User: The target is a cadherin domain of human Protocadherin-10: DQPVYTVSLPENSPPGTLVIQLNATDPDEGQNGEVVYSFSSHISPRARELFGLSPRTGRLEVSGELDYEESPVYQVYVQAKDLGPNAVPAHCKVLVRVLDANDNAPEI

The starting antibody Fv, with its heavy (HC) and light (LC) chains each numbered sequentially, is: VH: EVQLVQSGAEVKKPGSSVKVSCKASGYTSTGGQTHWVRQAPGQGLEWIGEIGFGRGRTNYNQKFKDRATLTVDKSTSTAYMELSSLRSEDTAVYYCARKGPSITFWGALGIWGQGTLVTVSS VL: DIQMTQSPSSVSASVGDRVTITCKASQGIDDDLAWYQQKPGKSPKLLIYAADSRQSGVPSRFSDSGSGTDFTLTISSLQPEDFATYFCQQYYRGLLTFGGGTKVEIK

Predicted complex (target, then binder):
């Protein structure tokens, strides 16, 4: 059961722009301590370079220069793991759709 | 592994300009940012701005916006920082820096050039 | 601009001492903070970012804590190679500013 989130951002979004705030809190699992967020091993080297993920808060942000001509979509794979000794990571996928900034700028 | 190699030390007169280069070797991403930071003698660190190798998008510290120009040459993997209208207080070591491939946040600078001393004196 | 106020400006310590350096942001920066070590004549070296992510190869005696506006770097048992100047740096929302630095000196 892996959630998939879709977020659209302009290609001119500066570093630090919020992509999404993830929340992996699960009060029904017993151990509800803090979780640590990380990129899953499935993430491409390119996506890892372009996005930043706060390990404590789950805040995913732009960390590089997005370019629609390079890729109109990036797949960001995230996991969250409780700090227990036998914790099993929860996974999700964030689809980041890049909007072409040239569609908003009249140019001949 | 990425290395950043900067151009050599420069001595400049007040009112002139300086252009410092920063060549990246190893893995170079078009989505990564090159940051410029300076350090006056005996002083702390001061961020000048950043530029990407992709579309050349810049972001400047407002203090330097009117005098600093950041550019890139993708074919040589080289970033440049030009500072105009130099004054004696611009005497500093100028660094380029990048987050590096293992760091997930744009502003945490894991890879630094060796520094370029710019001395402004009459 | 987010100002970073770092204290103390210097500390004299002996090998084995516990050293604590604080950094205060003028407004909330979540956990968008990095710590650097700089030795004379050398470029800064990243130690910790995102308020608790230690860079590969950095000894476990370096740790930090805090969030929001108040942050602390701790060196649990000072070693001879740790005598240096330390800087905090915020990277919240696309701008970078550094603290004034803390020089850690041999007692």
């Amino acid at each position: 059961d892996q959630p998939v989130y879709t977020v659209s951002l302009p290609e001119n979004s500066p570093p630090g722009t919020l992509v999404i705030q993830l929340n992996a809190t699960d009060p029904d699992e017993g151990q509800n301590g803090e979780v640590v967020y990380s990129f899953s091993s499935h993430i491409s080297p390119r996506a890892r370079e372009l996005f930043g993920l706060s390990p404590r808060t789950g805040r995913l942000e732009v960390s590089g220069e997005l370019d629609y001509e390079e890729s109109p979509v990036y797949q960001v794979y995230v996991q969250a793991k409780d700090l227990g000794p036998n914790a099993v990571p929860a996974h999700c996928k964030v689809l980041v759709r890049v909007l072409d900034a040239n569609d908003n700028a009249p140019e001949i | 592994e990425v290395q950043l190699v900067q151009s050599g030390a420069e001595v400049k007169k007040p009112g002139s300009s300086v252009k410092v280069s920063c060549k990246a070797s190893g893995y170079t991403s078009t989505g990564g940012q090159t940051h410029w930071v300076r350090q006056a003698p005996g002083q702390g660190l001061e961020w000048i701005g950043e530029i990407g190798f992709g579309r050349g998008r810049t972001n400047y510290n407002q203090k330097f916006k009117d005098r600093a120009t950041l550019t890139v040459d993708k074919s040589t993997s080289t970033a440049y920082m030009e500072l105009s209208s130099l004054r004696s207080e611009d005497t500093a070591v100028y660094y380029c820096a990048r987050k590096g491939p293992s760091i997930t946040f744009w502003g945490a600078l894991g890879i630094w050039g060796q520094g370029t001393l710019v001395t402004v004196s009459s | 601009d987010i100002q970073m106020t770092q204290s103390p400006s210097s500390v004299s310590a002996s090998v084995g001492d516990r050293v604590t350096i604080t950094c205060k942001a003028s407004q909330g920066i979540d956990d968008d903070l990095a710590w650097y070590q700089q030795k004379p004549g050398k470029s800064p070296k990243l130690l910790i970012y995102a308020a608790d992510s230690r860079q590969s190869g950095v000894p476990s005696r370096f740790s930090d804590s805090g969030s929001g506006t108040d942050f602390t770097l701790t060196i649990s048992s000072l070693q001879p190679e740790d005598f240096a100047t330390y800087f905090c740096q915020q990277y919240y929302r696309g701008l970078l500013t550094f603290g004034g630095g803390t020089k850690v000196e041999i007692k």

All structures and binding outcomes here are predictions, untested by experiment. In the first round, what does HC E50K + HC G56N + HC W106F do?

Advisor: Predicted binding is much weaker, so the starting design remains the reference. HC W106, in CDR-H3, originally rests against target P15 and S63, and its backbone hydrogen-bonds to S63. In CDR-H2, HC E50 and G56 only graze target P15 and E65, respectively. The variant has no reliable bound arrangement, and the three effects cannot be separated.

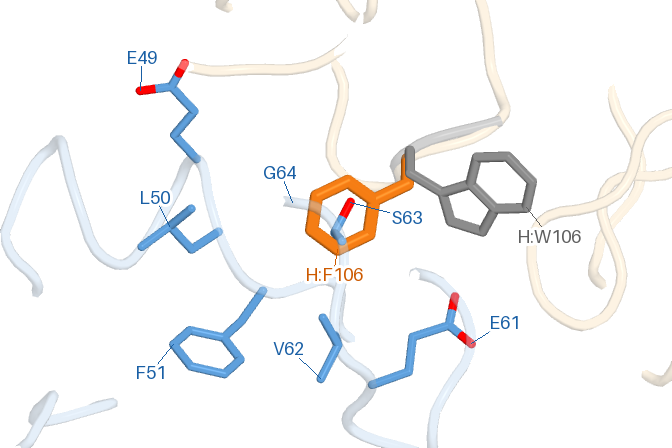
HC W106F is overlaid on the reference pose near target E49, V62 and S63, with the old side chain gray, the new one orange and target residues blue. Only one of the repeated predictions is pictured each time, with dashes for its possible hydrogen bonds; a bond that most other predictions lack is treated as absent in the text.

User: What about HC G32K + HC R55Y + LC D30W?

Advisor: This set underperforms badly in silico and is dropped. In the reference, HC R55 lies against target E11 and E65, LC D30 forms a salt bridge with target R59, and HC G32 skims target E49. Swapping two complementary charges for aromatic rings may be costly, but the variant cannot be placed well enough to tell.

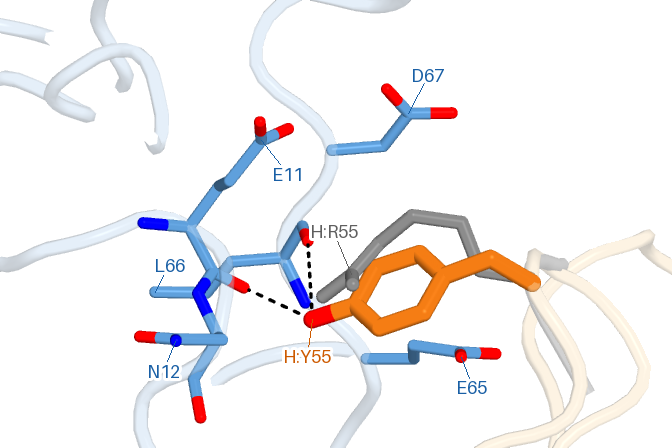
HC R55Y is shown with target E11, E65 and D67.

User: How does HC Q33Y + HC G54R fare?

Advisor: Predicted binding is improved, and this becomes the reference. In CDR-H1, HC Q33 hardly reaches target P15, G64 and E65, whereas tyrosine packs against all three. HC R54 keeps the backbone hydrogen bond to target E65 and adds packing and a salt bridge with target D67. HC R57 also gains salt bridges to target E11 and E65, though HC R55 and K99 lose some packing. A ring plausibly suits the proline and glycine surface, and a positive charge the acidic loop, but neither mutation is tested alone.

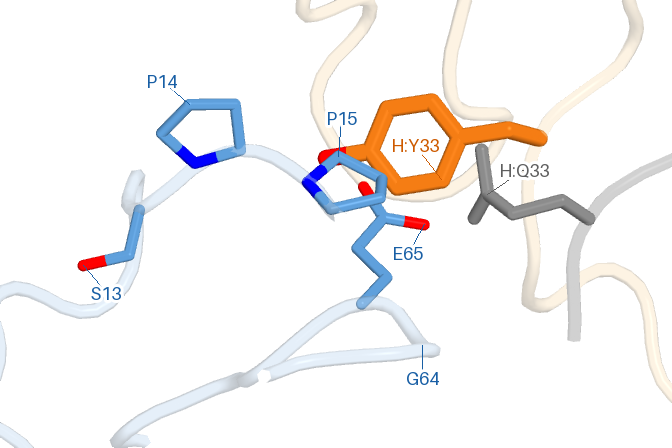
HC Q33Y appears beside target P15, G64 and E65.

User: What happens with HC R57H + HC K99E?

Advisor: The pair is predicted to be severely damaging, and the reference stands. HC R57 bridges to target E11 and E65 and hydrogen-bonds to the backbone of target E11 and L66. HC K99, in CDR-H3, lightly touches target E49 and S63. A glutamate there might repel target E49, though without a dependable model of the variant that is only an inference.

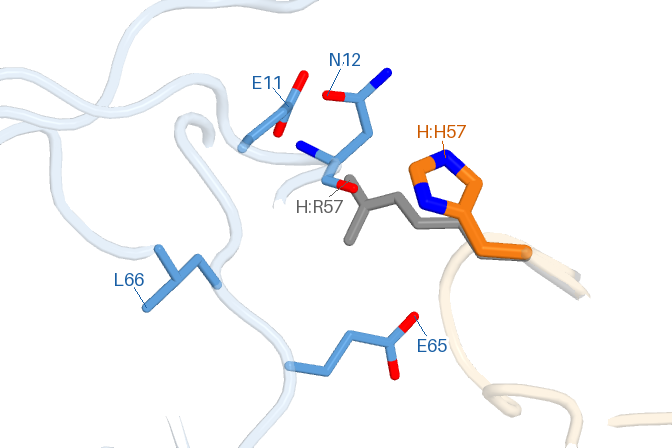
HC R57H is overlaid on the reference pose near target E11, N12, E65 and L66.

User: And HC G32L + LC D31T?

Advisor: Predicted binding is essentially unchanged, so neither is kept. HC L32 packs against target E49, where glycine has no consistent contact. LC T31, in CDR-L1, retains the hydrogen bond to target S54 but gives up aspartate's salt bridge with target R56. Elsewhere, HC R55 gains a bridge to target D103, and HC E50 loses its packing against target P15. The gains and losses may cancel.

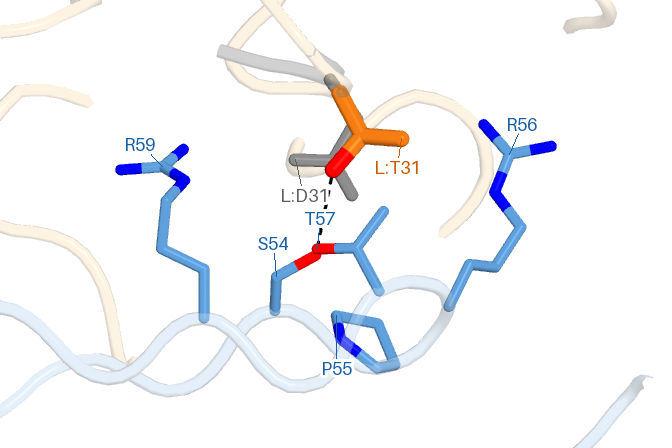
LC D31T is shown with target S54, R56 and R59.

User: What comes of HC Y33L + HC F105W + LC Q55P?

Advisor: It underperforms the reference in silico and is set aside. HC L33 still meets target P15 and G64 but exchanges E65 for S63. HC F105 covers target L53 and S54, while tryptophan keeps only S54. LC position 55 makes no lasting contact either way. Despite some new contacts nearby, HC W106 leaves target P15 and S63, and HC R57 loses its bridge to target E65. The heavy-chain mutations therefore seem the likelier cause.

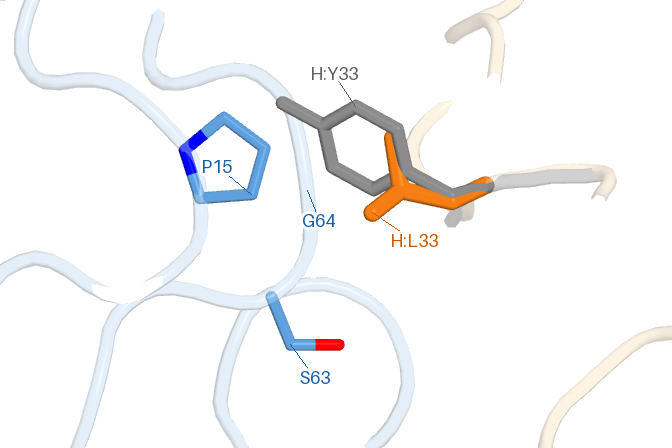
HC Y33L is shown near target P15, S63 and G64, with the old binder overlaid on the new pose.

User: How about HC R54K + HC R55K + HC N59V?

Advisor: Predicted binding is stronger, and all three enter the reference. HC K54 bridges to target E70 as well as D67, although it sits near the like-charged target R46. HC K55 switches its salt bridge from target E11 to D67 and packs against E65 and D67. Both keep their backbone hydrogen bonds to target E65. HC position 59 stays marginal, near target P14, while LC Y92 gains contact with target R59. Lysine may fit this acidic loop better, but the credit belongs to the set.

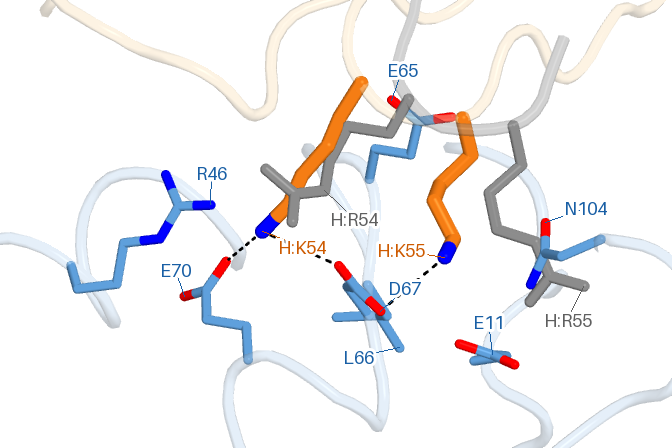
HC R54K + HC R55K appear with target R46, E65, D67 and E70.

User: What does HC R57I + HC K99Q do?

Advisor: Predicted binding is sharply reduced, and the pair is discarded. Isoleucine cannot reproduce the salt bridges from HC R57 to target E11, E65 and D103, and glutamine removes the charge of HC K99 near target E49. No trustworthy complex emerges to show which change matters.

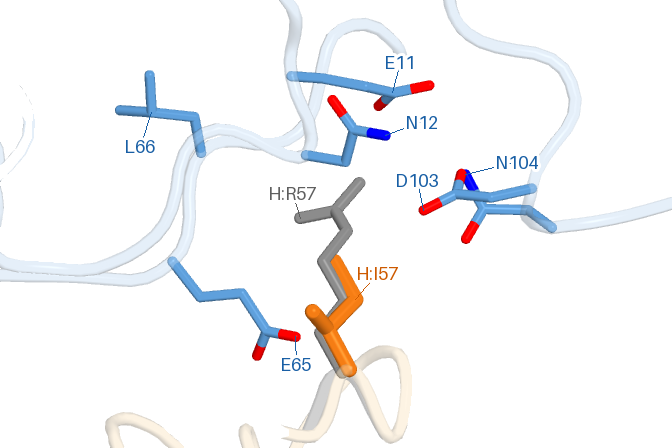
HC R57I is overlaid on the reference pose near target E11, E65 and D103.

User: And a round with HC K99L + HC W106T + LC R93W?

Advisor: It falls far below the reference in silico, so nothing carries forward. HC W106 leans on target S63, and threonine offers much less surface. HC K99 only brushes target E49 and S63, as LC R93 does target G16 and L18. The variant's placement is uncertain. HC K99 is again replaced in a large loss, though its sparse contacts do not explain that pattern.

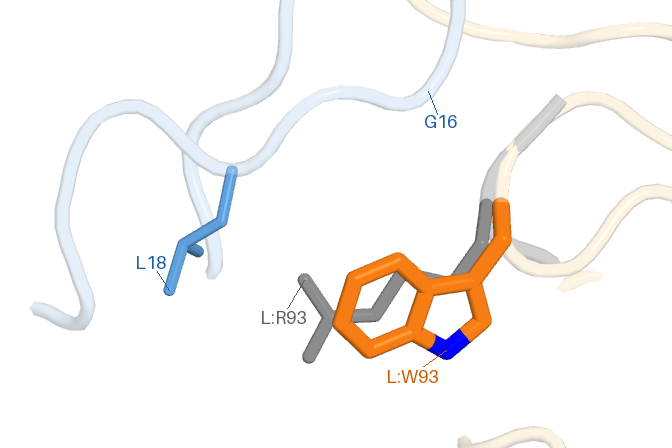
LC R93W is overlaid on the reference pose beside target G16 and L18.

User: What is the effect of HC F53H + HC G56R?

Advisor: The pair is predicted to be tolerated, with no gain, so the reference is retained. HC position 53 hydrogen-bonds to target E65 through its backbone, which histidine preserves. HC R56, like glycine, scarcely reaches target E65 and forms no salt bridge. HC E50 and R57 each lose some packing. Simply adding positive charge to CDR-H2 does not appear sufficient.

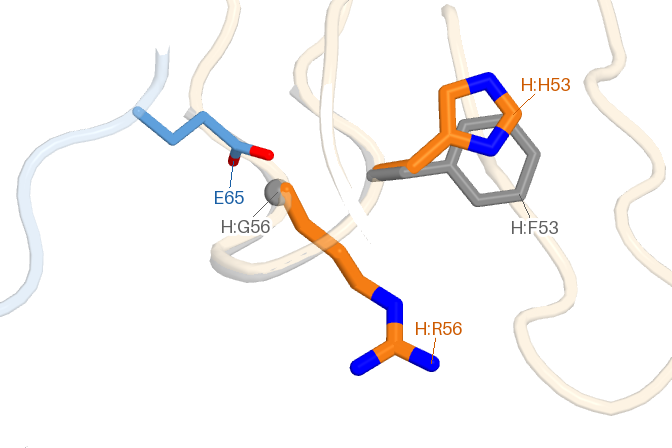
HC F53H + HC G56R are shown with target E65.

User: How does HC K55N + HC R57N compare?

Advisor: It performs about level with the reference in silico and is not adopted. HC N55 keeps its backbone bond and packing with target E65 but loses D67. HC N57 trades arginine's whole network for a hydrogen bond to the backbone of target N12. New contacts from HC G32 and K54 to target E65 may compensate. The salt bridges at HC 55 and 57 thus look dispensable, which shifts suspicion for the earlier paired losses toward the HC K99 mutations.

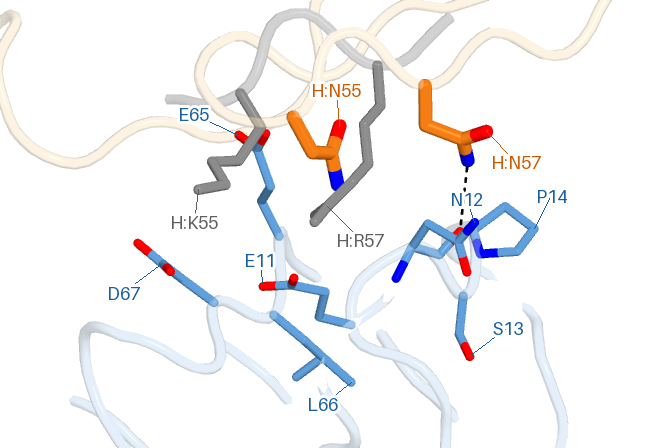
HC K55N + HC R57N appear near target E11, N12, E65 and D67.

User: What about HC K55Y + LC G94I?

Advisor: Predicted binding is far weaker, leaving the reference in place. HC K55 lies along target E65 and D67, while LC G94, in CDR-L3, just reaches target P15 and G16. The variant has no credible binding geometry. Both sets containing tyrosine at HC 55 do poorly, whereas asparagine is tolerated, so the ring may be the problem. A contribution from LC I94 cannot be excluded.

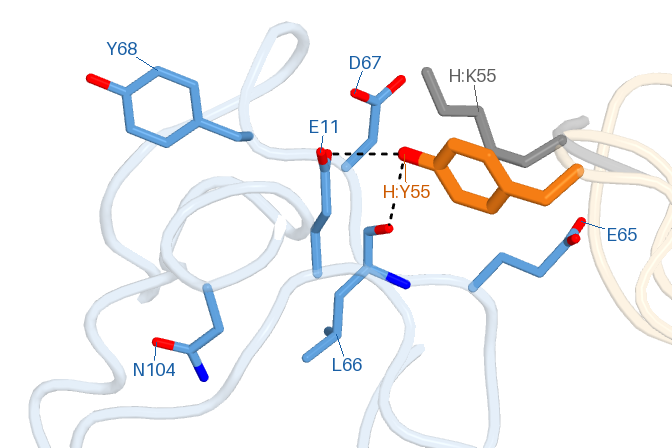
HC K55Y is shown with target E11, E65, D67 and Y68.

User: What follows from HC G31R + HC K55R + HC R57W?

Advisor: Predicted binding stays about the same, and so the reference is kept. HC R31 exchanges glycine's backbone hydrogen bond with target E65 for a salt bridge to target E49, while pressing against the positive target R46. HC R55 bridges to target E11 and D67 but loses lysine's packing. HC W57 merely rests on target N12, again suggesting that this position needs no charge.

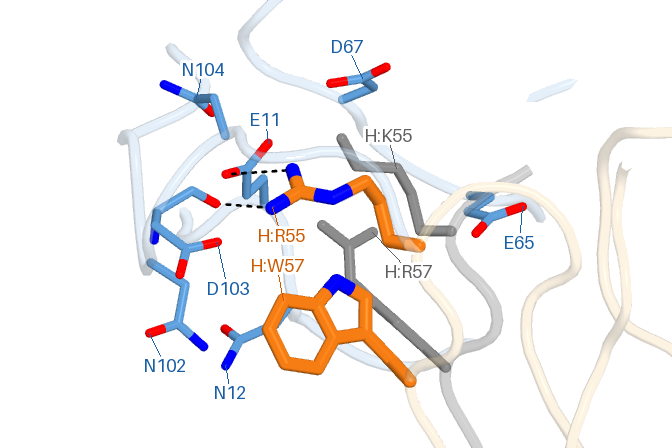
HC K55R + HC R57W appear with target E11, N12, E65 and D67.

User: And HC G31Y + HC K99S + HC W106Y?

Advisor: These are predicted to be highly damaging together and are not retained. They alter the glycine whose backbone bonds to target E65, the lysine near target E49 and the tryptophan against target S63. With no convincing model of the complex, the cause is unresolved, although HC 99 and 106 both feature in earlier losses.

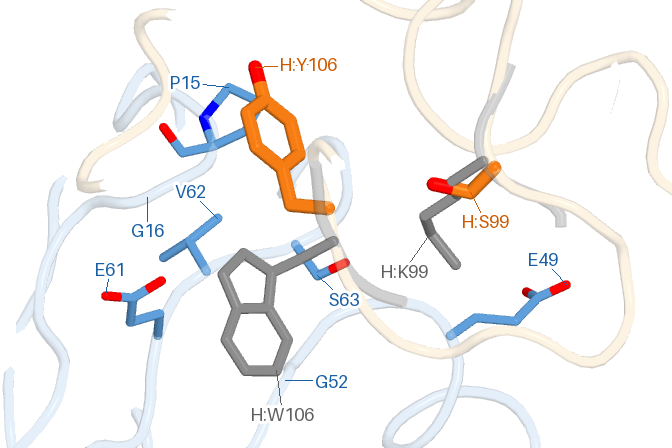
HC K99S + HC W106Y are overlaid on the reference pose near target P15, E49 and S63.

User: How does HC R57H + LC G94Y turn out?

Advisor: It outperforms the reference in silico and replaces it. LC Y94 packs across target P14, G16 and T17, a loop that glycine hardly touches. HC H57 sheds arginine's salt bridges and hydrogen bonds, keeping only the packing against target N12. Meanwhile, HC G32 and K54 gain contacts with target E65, HC K99 hydrogen-bonds to the backbone of target E49, and LC D31 loses its bond to target S54. The tyrosine's added surface is a plausible source of the gain, but it is not isolated. Since HC H57 is acceptable here, HC K99E looks the likelier culprit in their earlier pairing.

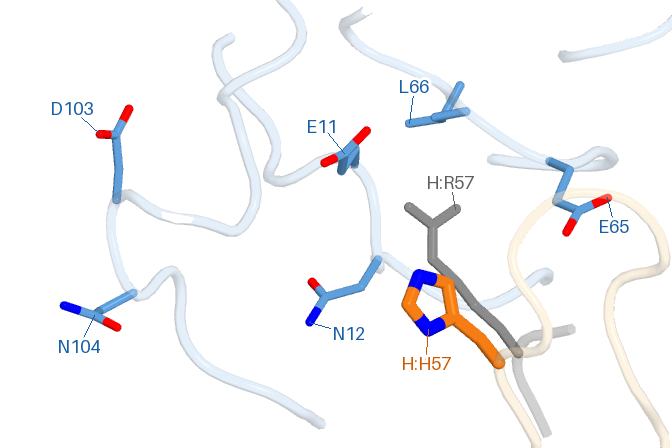
HC R57H is shown with target E11, N12, E65 and D103.

User: What does HC G52Y + LC D30E give?

Advisor: Predicted binding is greatly reduced, and neither mutation is kept. HC G52 sits at the edge of contact with target E65, and LC D30 packs against target T57 and bridges to R59. Glutamate preserves the charge, so crowding of CDR-H2 by tyrosine is a reasonable guess. However, the variant cannot be positioned reliably, and the other set that changes LC D30 also fares badly.

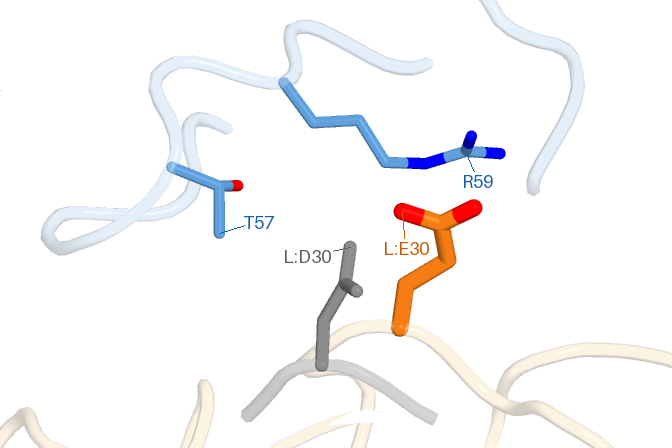
LC D30E appears beside target T57 and R59.

User: Which design is best overall, and what does this target want from a binder?

Advisor: The best carries HC Q33Y + HC G54K + HC R55K + HC R57H + HC N59V + LC G94Y. Its predicted binding is much stronger than the starting design's, with moderate confidence in the modelled interface.

Its sequence is: VH: EVQLVQSGAEVKKPGSSVKVSCKASGYTSTGGYTHWVRQAPGQGLEWIGEIGFKKGHTVYNQKFKDRATLTVDKSTSTAYMELSSLRSEDTAVYYCARKGPSITFWGALGIWGQGTLVTVSS VL: DIQMTQSPSSVSASVGDRVTITCKASQGIDDDLAWYQQKPGKSPKLLIYAADSRQSGVPSRFSDSGSGTDFTLTISSLQPEDFATYFCQQYYRYLLTFGGGTKVEIK

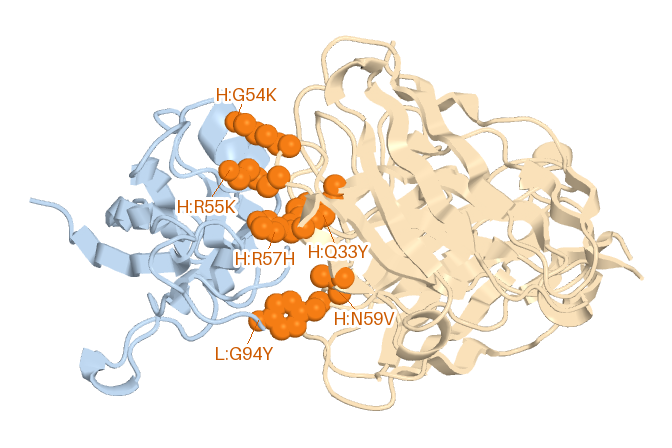
The whole final complex shows the target in pale blue, the binder in pale orange and side chains that differ from the start as orange spheres.

The predictions favor aromatic side chains against the target's P14 to T17 loop, supplied by HC Y33, HC W106 and LC Y94. At the acidic stretch of target E65, D67 and E70, they favor lysines at HC 54 and 55, supported by backbone hydrogen bonds to E65. HC T104 and F105 cover target F39, R48, G52 and L53, while LC D30, D31, D32 and D52 offer negative charges to target R56 and R59. HC 57 can be histidine, asparagine or tryptophan, despite arginine's many contacts.

The predictions also favor keeping HC K99, HC W106 and LC D30, and avoiding tyrosine at HC 52 or 55. Every variant that departs from this shows much weaker predicted binding, although each carries several mutations, so these cautions remain inferences.